Shaping a minibinder against a Leviviricetes coat protein

The site on this Leviviricetes coat protein poses a problem of mixed chemistry. Its strands and loops present hydrophobic side chains among serines and charged groups, so a binder must cover the greasy patches without burying unpaired polar atoms.

Target sequence: MALSDNISLNDAAAASQTFNLVSSSGNQRDRFDIASTLAAPRTFIIRHEQIGKGAQRADRHNLLFKKIADDANLVPQTCQVSVVITVPRDVAVAAEVDDLIAFTKNFLANSTYVTQLLRGES

Starting binder: SNYSRSEIKQLIREYARRSGNKDVIEIVADDDMGDSFAQLLQFIVENGKVKGVSDRHIRRFFRMMVGQLVDGSDSVKDTLAEVLFRVLMRLVQ

Here is the predicted structure of the unmutated complex.
Amino acid sequence: MALSDNISLNDAAAASQTFNLVSSSGNQRDRFDIASTLAAPRTFIIRHEQIGKGAQRADRHNLLFKKIADDANLVPQTCQVSVVITVPRDVAVAAEVDDLIAFTKNFLANSTYVTQLLRGES
Amino acid sequence: SNYSRSEIKQLIREYARRSGNKDVIEIVADDDMGDSFAQLLQFIVENGKVKGVSDRHIRRFFRMMVGQLVDGSDSVKDTLAEVLFRVLMRLVQ
């Protein structure tokens, strides 16, 4: 069972944007916001990899949202947001990841926290 | 004008060979990676994404996508992006 080829997500204005699957290789799928242009593309990547050795083996999952566009001086500027989730192979410890994901979601859902974060507060 | 996924893969491999870059040739020879790049080019052609877009922007887009898909030096990534650009131009002429 896999994620849908096309994934729709609301943007900050609550408008639905669809990321179409455009490339699949091994453990990585690249999606492109169909409403964006090649001049100012918006992409969404999901990548999976196995990391570590022996008892320290883990799975790593990377979500990456990226946008590139020219500024007023035609200099390319890149915005990106990524989430990296590392899950140990031990089943009992792997279950701890659920809380970490929930904390991440809840922090980012708080617009005051996000404003403070982007202002450089910690 | 109308190229199959397999024909696009073969064009990518041909243009990679013309580049003379051994690493790029090896990358596109991998069946999974070749399919990925052909899928990307096919998507761009079928959705008319080239219309109204400058060559500079198309090359930058390919450089971004290659950087997302391929581990390698900047030289390898730059060369591969140019291969994809030249194949795309062949597909849309």
């Amino acid at each position: 069972m896999a994620l849908s080829d096309n994934i729709s997500l609301n943007d900050a204005a609550a408008a639905s944007q669809t990321f179409n699957l455009v490339s699949s290789s091994g453990n990585q799928r690249d999606r492109f916001d169909i409403a964006s242009t090649l001049a100012a593309p918006r992409t969404f990547i999901i990548r999976h990899e196995q990391i570590g050795k022996g008892a320290q083996r883990a799975d790593r999952h990377n979500l990456l949202f990226k946008k590139i566009a020219d500024d007023a001086n035609l200099v390319p500027q890149t915005c990106q947001v990524s989430v990296v989730i590392t899950v140990p192979r031990d089943v009992a410890v792997a279950a701890e990841v659920d809380d970490l994901i929930a904390f991440t979601k809840n922090f980012l859902a708080n617009s005051t926290y996000v404003t403070q974060l982007l202002r450089g507060e910690s | 004008s109308n190229y199959s996924r397999s024909e696009i893969k073969q064009l990518i491999r041909e243009y990679a060979r013309r580049s003379g870059n051994k690493d790029v040739i090896e990358i596109v020879a991998d069946d999974d990676m070749g399919d990925s790049f052909a899928q990307l080019l096919q998507f761009i052609v079928e959705n008319g994404k080239v219309k109204g877009v400058s060559d500079r922007h198309i090359r930058r887009f390919f450089r971004m996508m290659v950087g997302q898909l391929v581990d390698g030096s900047d030289s390898v990534k730059d060369t591969l992006a140019e291969v994809l650009f030249r194949v795309l131009m062949r597909l849309v002429q």

The 93-residue binder meets the site through helices 3 and 4 and the loop between them. Each trial mutates the best design so far, called the template. All structures and outcomes here are computational predictions and may not reflect real binding.

Trial 1. Upon D32->N, R56->Q and R60->Y, the complex is predicted to form less readily. Both arginines in helix 4 give up salt bridges to target D70, although Y60 finds a hydrogen bond to target T78. In helix 3, N32 loses the aspartate's bonds to target S25 and G26. Either loss could explain the decline, and the starting design remains the template.

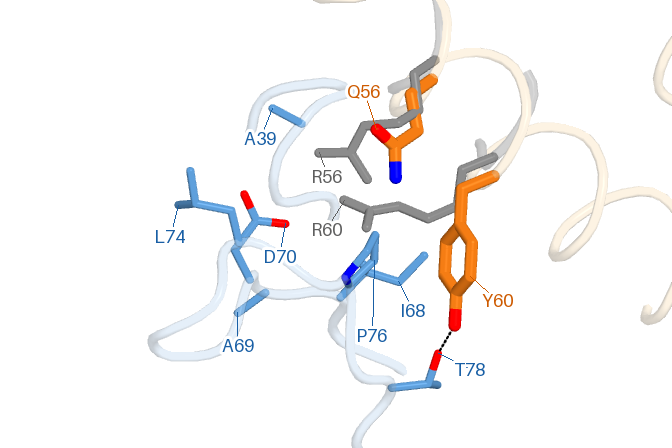
R60->Y and R56->Q near target I68, D70, P76 and T78, with old side chains gray, new ones orange and target residues blue. Dashes in these pictures mark polar contacts in a single prediction; a bond that most other predictions lack is treated as absent in the text.

Trial 2. With D32->E and L69->Q, predicted affinity increases. E32 keeps only the bond to the target G26 backbone. In helix 4, Q69 hydrogen-bonds to target S23 and D30, where leucine merely rested against them. Giving these polar groups a partner is the likelier source of the gain, and both mutations enter the template.

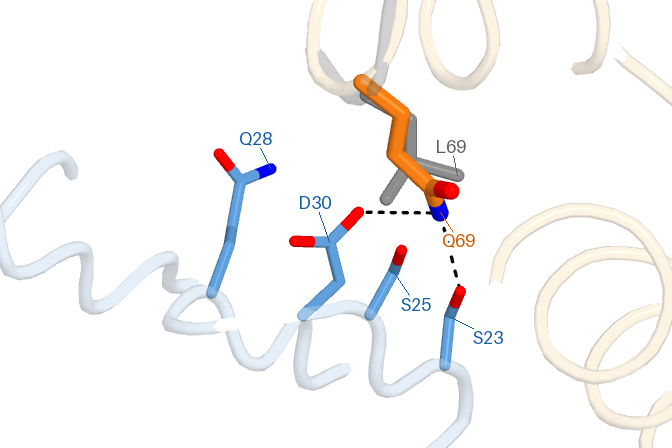
L69->Q beside target S23 and D30.

Trial 3. In silico, the affinity of the I58->R, Q69->G variant declines. Position 58 in helix 4 only grazes target L38 as isoleucine and has no stable partner as arginine. Glycine gives up the bonds to target S23 and D30 and may also loosen the helix. Neither mutation is kept.

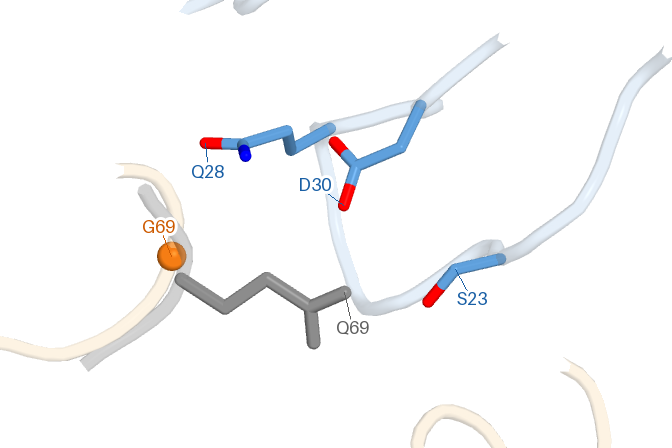
Q69->G with target S23, Q28 and D30.

Trial 4. Once L40->I and F43->L are introduced, the binder is expected to bind much more loosely. In helix 3, I40 still touches target V22 but loses a backbone hydrogen bond to it, while L43 reaches target N20, F32 and I34 but no longer V22. Binder Q39 also loses its hold on target S23 and S24. These conservative changes probably spoil a close fit, and both are dropped.

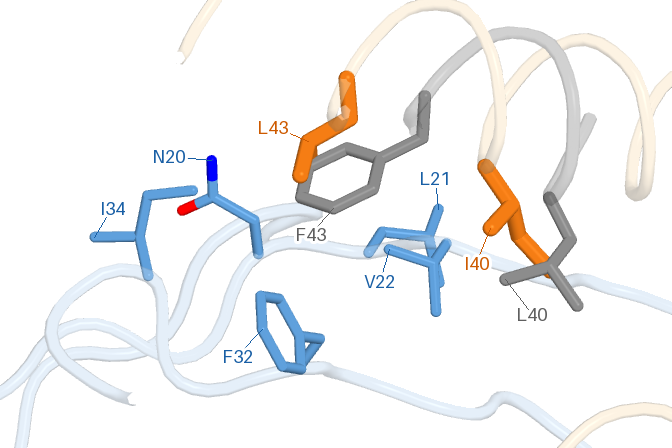
F43->L and L40->I among target N20, V22, F32 and I34.

Trial 5. Due to S36->G and R60->Y, the modelled interaction is undermined. G36 in helix 3 still bonds to target S23, now through its backbone. Y60 again trades target D70 and the A39 backbone for T78. That looks a poor exchange, though glycine may contribute, and the template stands.

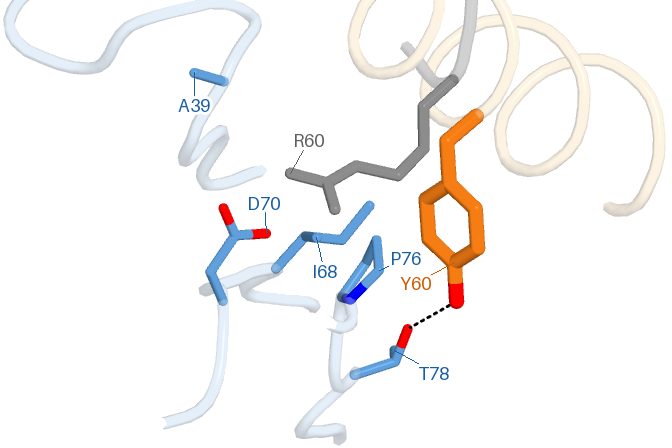
R60->Y near target A39, D70 and T78.

Trial 6. Upon S36->D, L40->E and M65->Y, the complex is predicted to form far less readily. No reliable arrangement emerges, so the new contacts are unknown. The original residues meet target S23, V22 and D30, respectively. Placing a carboxylate against valine is one plausible cost, and all these mutations are discarded.

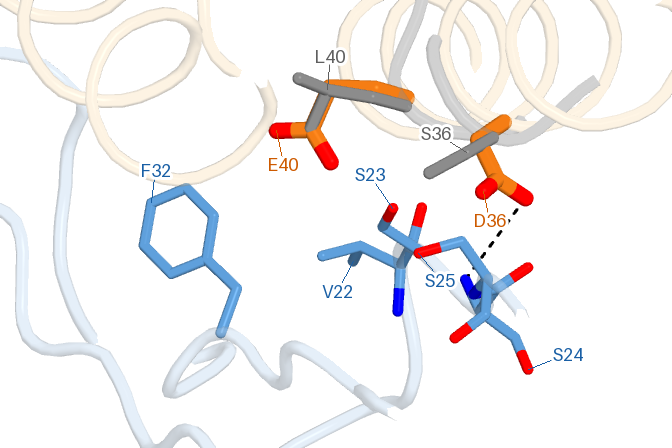
S36->D and L40->E with target V22, S23 and S24.

Trial 7. With Q39->M and Q68->N, predicted affinity roughly matches the template's. M39 in helix 3 loses the bond to the target S24 backbone but adds contact with target L21. N68 in helix 4 retains target Q28 and I45 and gains a bond to target K66. Both positions may be tolerant, or the effects may cancel. The template is unchanged.

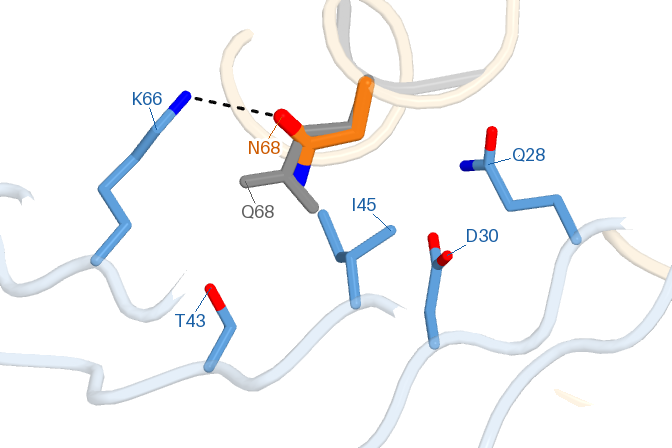
Q68->N near target Q28, I45 and K66.

Trial 8. In silico, the R60->F, M64->F variant loses affinity. F60 lies against target I68 and P76 but cannot bond to D70 or A39. In helix 4, F64 keeps target K66 and I68 while exchanging P41 for T43. The rings apparently do not repay the lost polar bonds, and the pair is rejected.

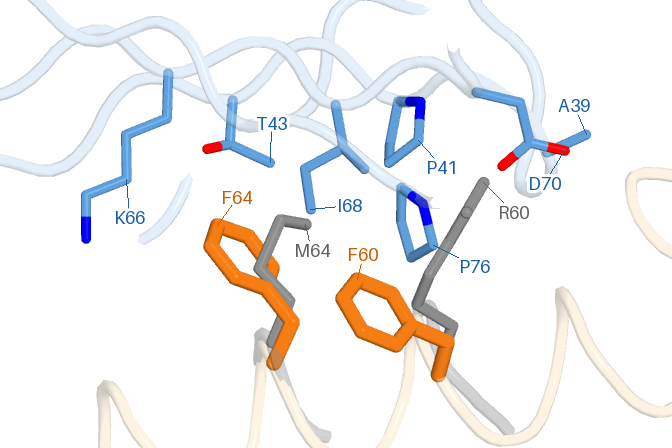
M64->F and R60->F over target T43, K66, I68, D70 and P76.

Trial 9. Once L40->F and M64->E are introduced, predicted binding is much looser. F40 preserves leucine's contacts with target V22. E64 forms a salt bridge to target K66, but brings its charge against hydrophobic target I68, which may cost more than the bridge returns. Binder F43 also loses target I34. The template stays.

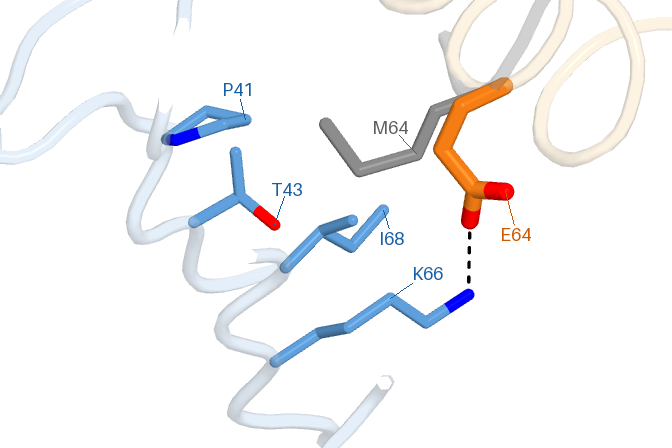
M64->E beside target K66 and I68.

Trial 10. Due to F43->D and Q68->I, the computed interaction is severely undermined. The model cannot place the binder convincingly. F43 normally covers target V22, F32 and I34, a poor environment for aspartate, while Q68 meets target Q28 and I45. Losing the ring is the likelier cause, and neither mutation survives.

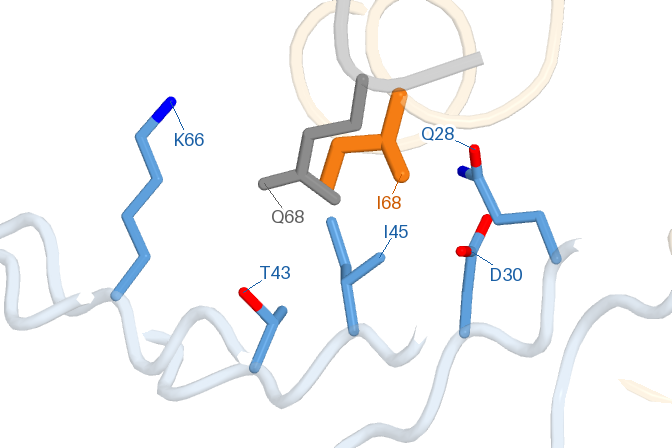
Q68->I with target Q28 and I45.

Trial 11. Upon L40->Y and Q69->V, the complex is expected to form less readily. Y40 keeps target V22 and extends to S23, while binder Q39 loses target S23 and S24, perhaps through crowding. V69 only brushes target Q28 and D30 and has no side-chain hydrogen bonds to offer. Both are set aside.

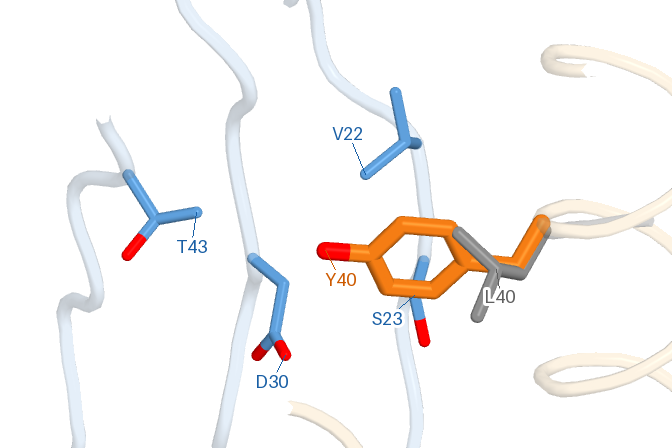
L40->Y near target V22 and S23.

Trial 12. With E32->D, I44->H and F61->H, predicted affinity falls sharply. D32 recovers its bond to target S25. H44 in helix 3 moves against target L38, and H61 in helix 4 keeps target F32 and L38 but loses P41. Polar rings on this hydrophobic patch are the probable cause, and the template stands.

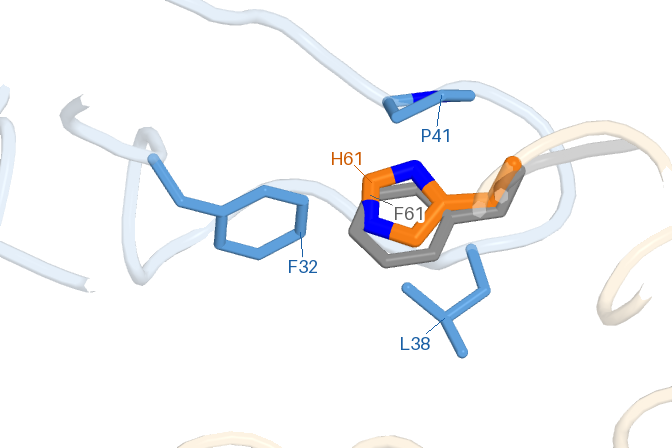
F61->H against target F32, L38 and P41.

Trial 13. In silico, the K49->L, V53->A, Q69->E variant's affinity is about on par with the template's. In the binder's loop, L49 keeps target F32 and L38 but loses backbone bonds to target I34 and S36, and A53 scarcely reaches target L38. E69 bonds to target S23 while sitting near the like charge of D30. The contacts do not explain why this costs so little. Nothing is carried forward.

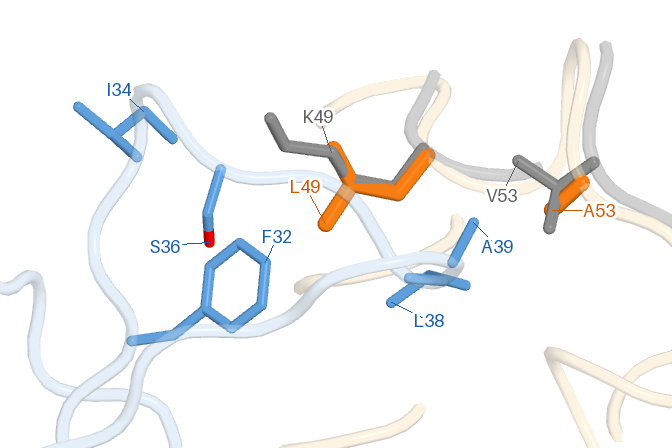
K49->L and V53->A near target F32, I34, S36 and L38.

Trial 14. Once L40->N, M64->Y and Q69->E are introduced, the binder is predicted to bind far more loosely. N40 keeps the backbone bond to target V22 but loses the side-chain packing. Y64 leaves target P41 and bonds to T43, and E69 again faces target D30. Since E69 was tolerated in trial 13, suspicion falls on positions 40 and 64. The template is retained.

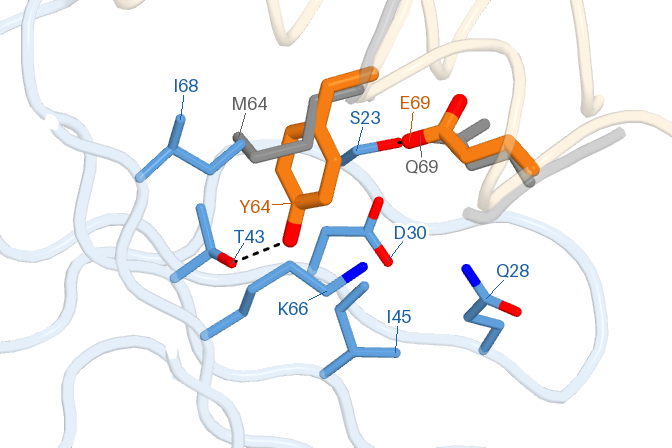
M64->Y and Q69->E near target S23, D30, T43, K66 and I68.

Trial 15. Due to L40->F, R60->F and M65->K, the modelled interaction is reinforced. F40 maintains contact with target V22, and F60 again forfeits target D70 and A39. In helix 4, methionine simply lay against target D30, whereas K65 forms a salt bridge to it and takes over the bond to target S23 from binder Q69. This pairing probably drives the gain, though it is not isolated. All three mutations join the template, which also points to M64->E as the trouble in trial 9.

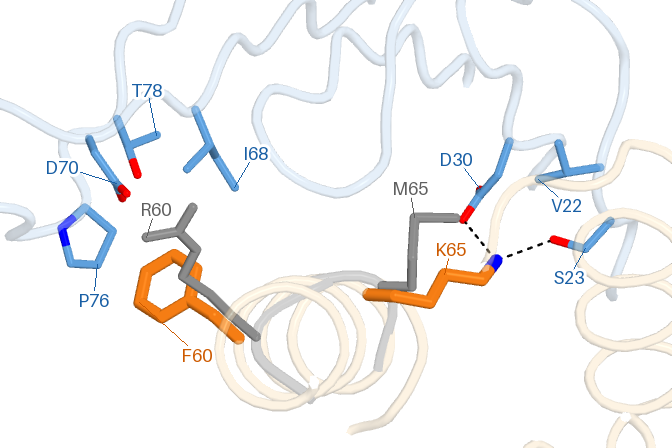
R60->F and M65->K with target S23, D30, I68, D70 and P76.

Trial 16. Upon E32->D and F60->R, the complex is predicted to form more readily. D32 regains its hydrogen bond to target S25. R60 gives up target I68 but restores the salt bridge to D70 and the bond to the A39 backbone. Both reversions are kept, and they suggest that E32 and F60 may have been passengers in earlier gains.

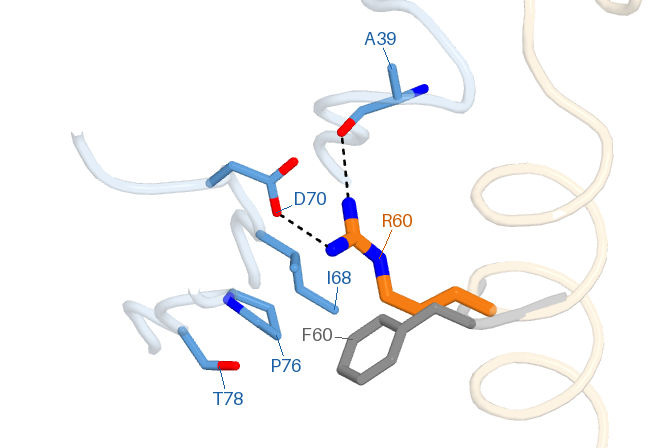
F60->R near target A39, D70 and P76.

The trial 16 design is the best overall, with a confidently modelled interface and predicted binding far better than at the start. It differs from the starting binder by L40->F, M65->K and L69->Q.

Final binder: SNYSRSEIKQLIREYARRSGNKDVIEIVADDDMGDSFAQFLQFIVENGKVKGVSDRHIRRFFRMKVGQQVDGSDSVKDTLAEVLFRVLMRLVQ

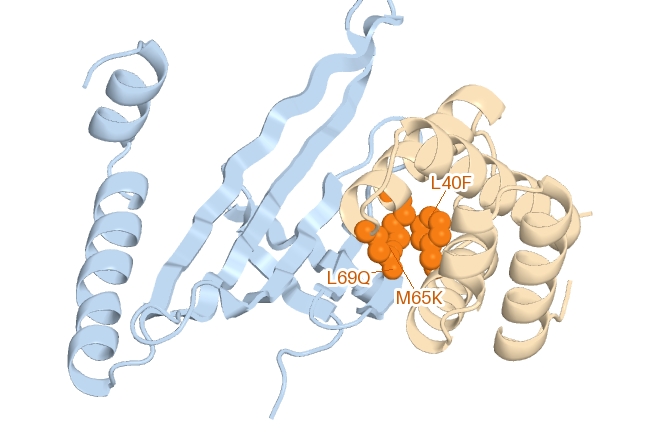
The final complex, with the target pale blue, the binder pale orange and side chains that differ from the start as orange spheres.

For this target, the predictions favor a hydrophobic center bordered by matched polar groups, although no mutation was tested alone. Binder F43 and F61 cover the patch formed by target V22, F32, I34, L38 and P41. Position 40 suits leucine or phenylalanine against target V22, and position 64 suits flexible methionine against target K66 and I68.

Around that center, the predictions favor positive charge facing the target's aspartates, with binder K65 at D30 and R56 and R60 at D70. Binder D32 supplies hydrogen bonds to target S25 and G26. Glutamine at binder position 69 accompanied a gain, but is not among the main contacts once K65 is present. Binder positions 39, 49, 53 and 68 appear more forgiving.

The predictions argue against polar or charged replacements at binder positions 40, 43, 61 and 64, shrinking F43, and putting rings at 60 or 64. They also caution against counting a new salt bridge as a gain when it places charge on a hydrophobic surface.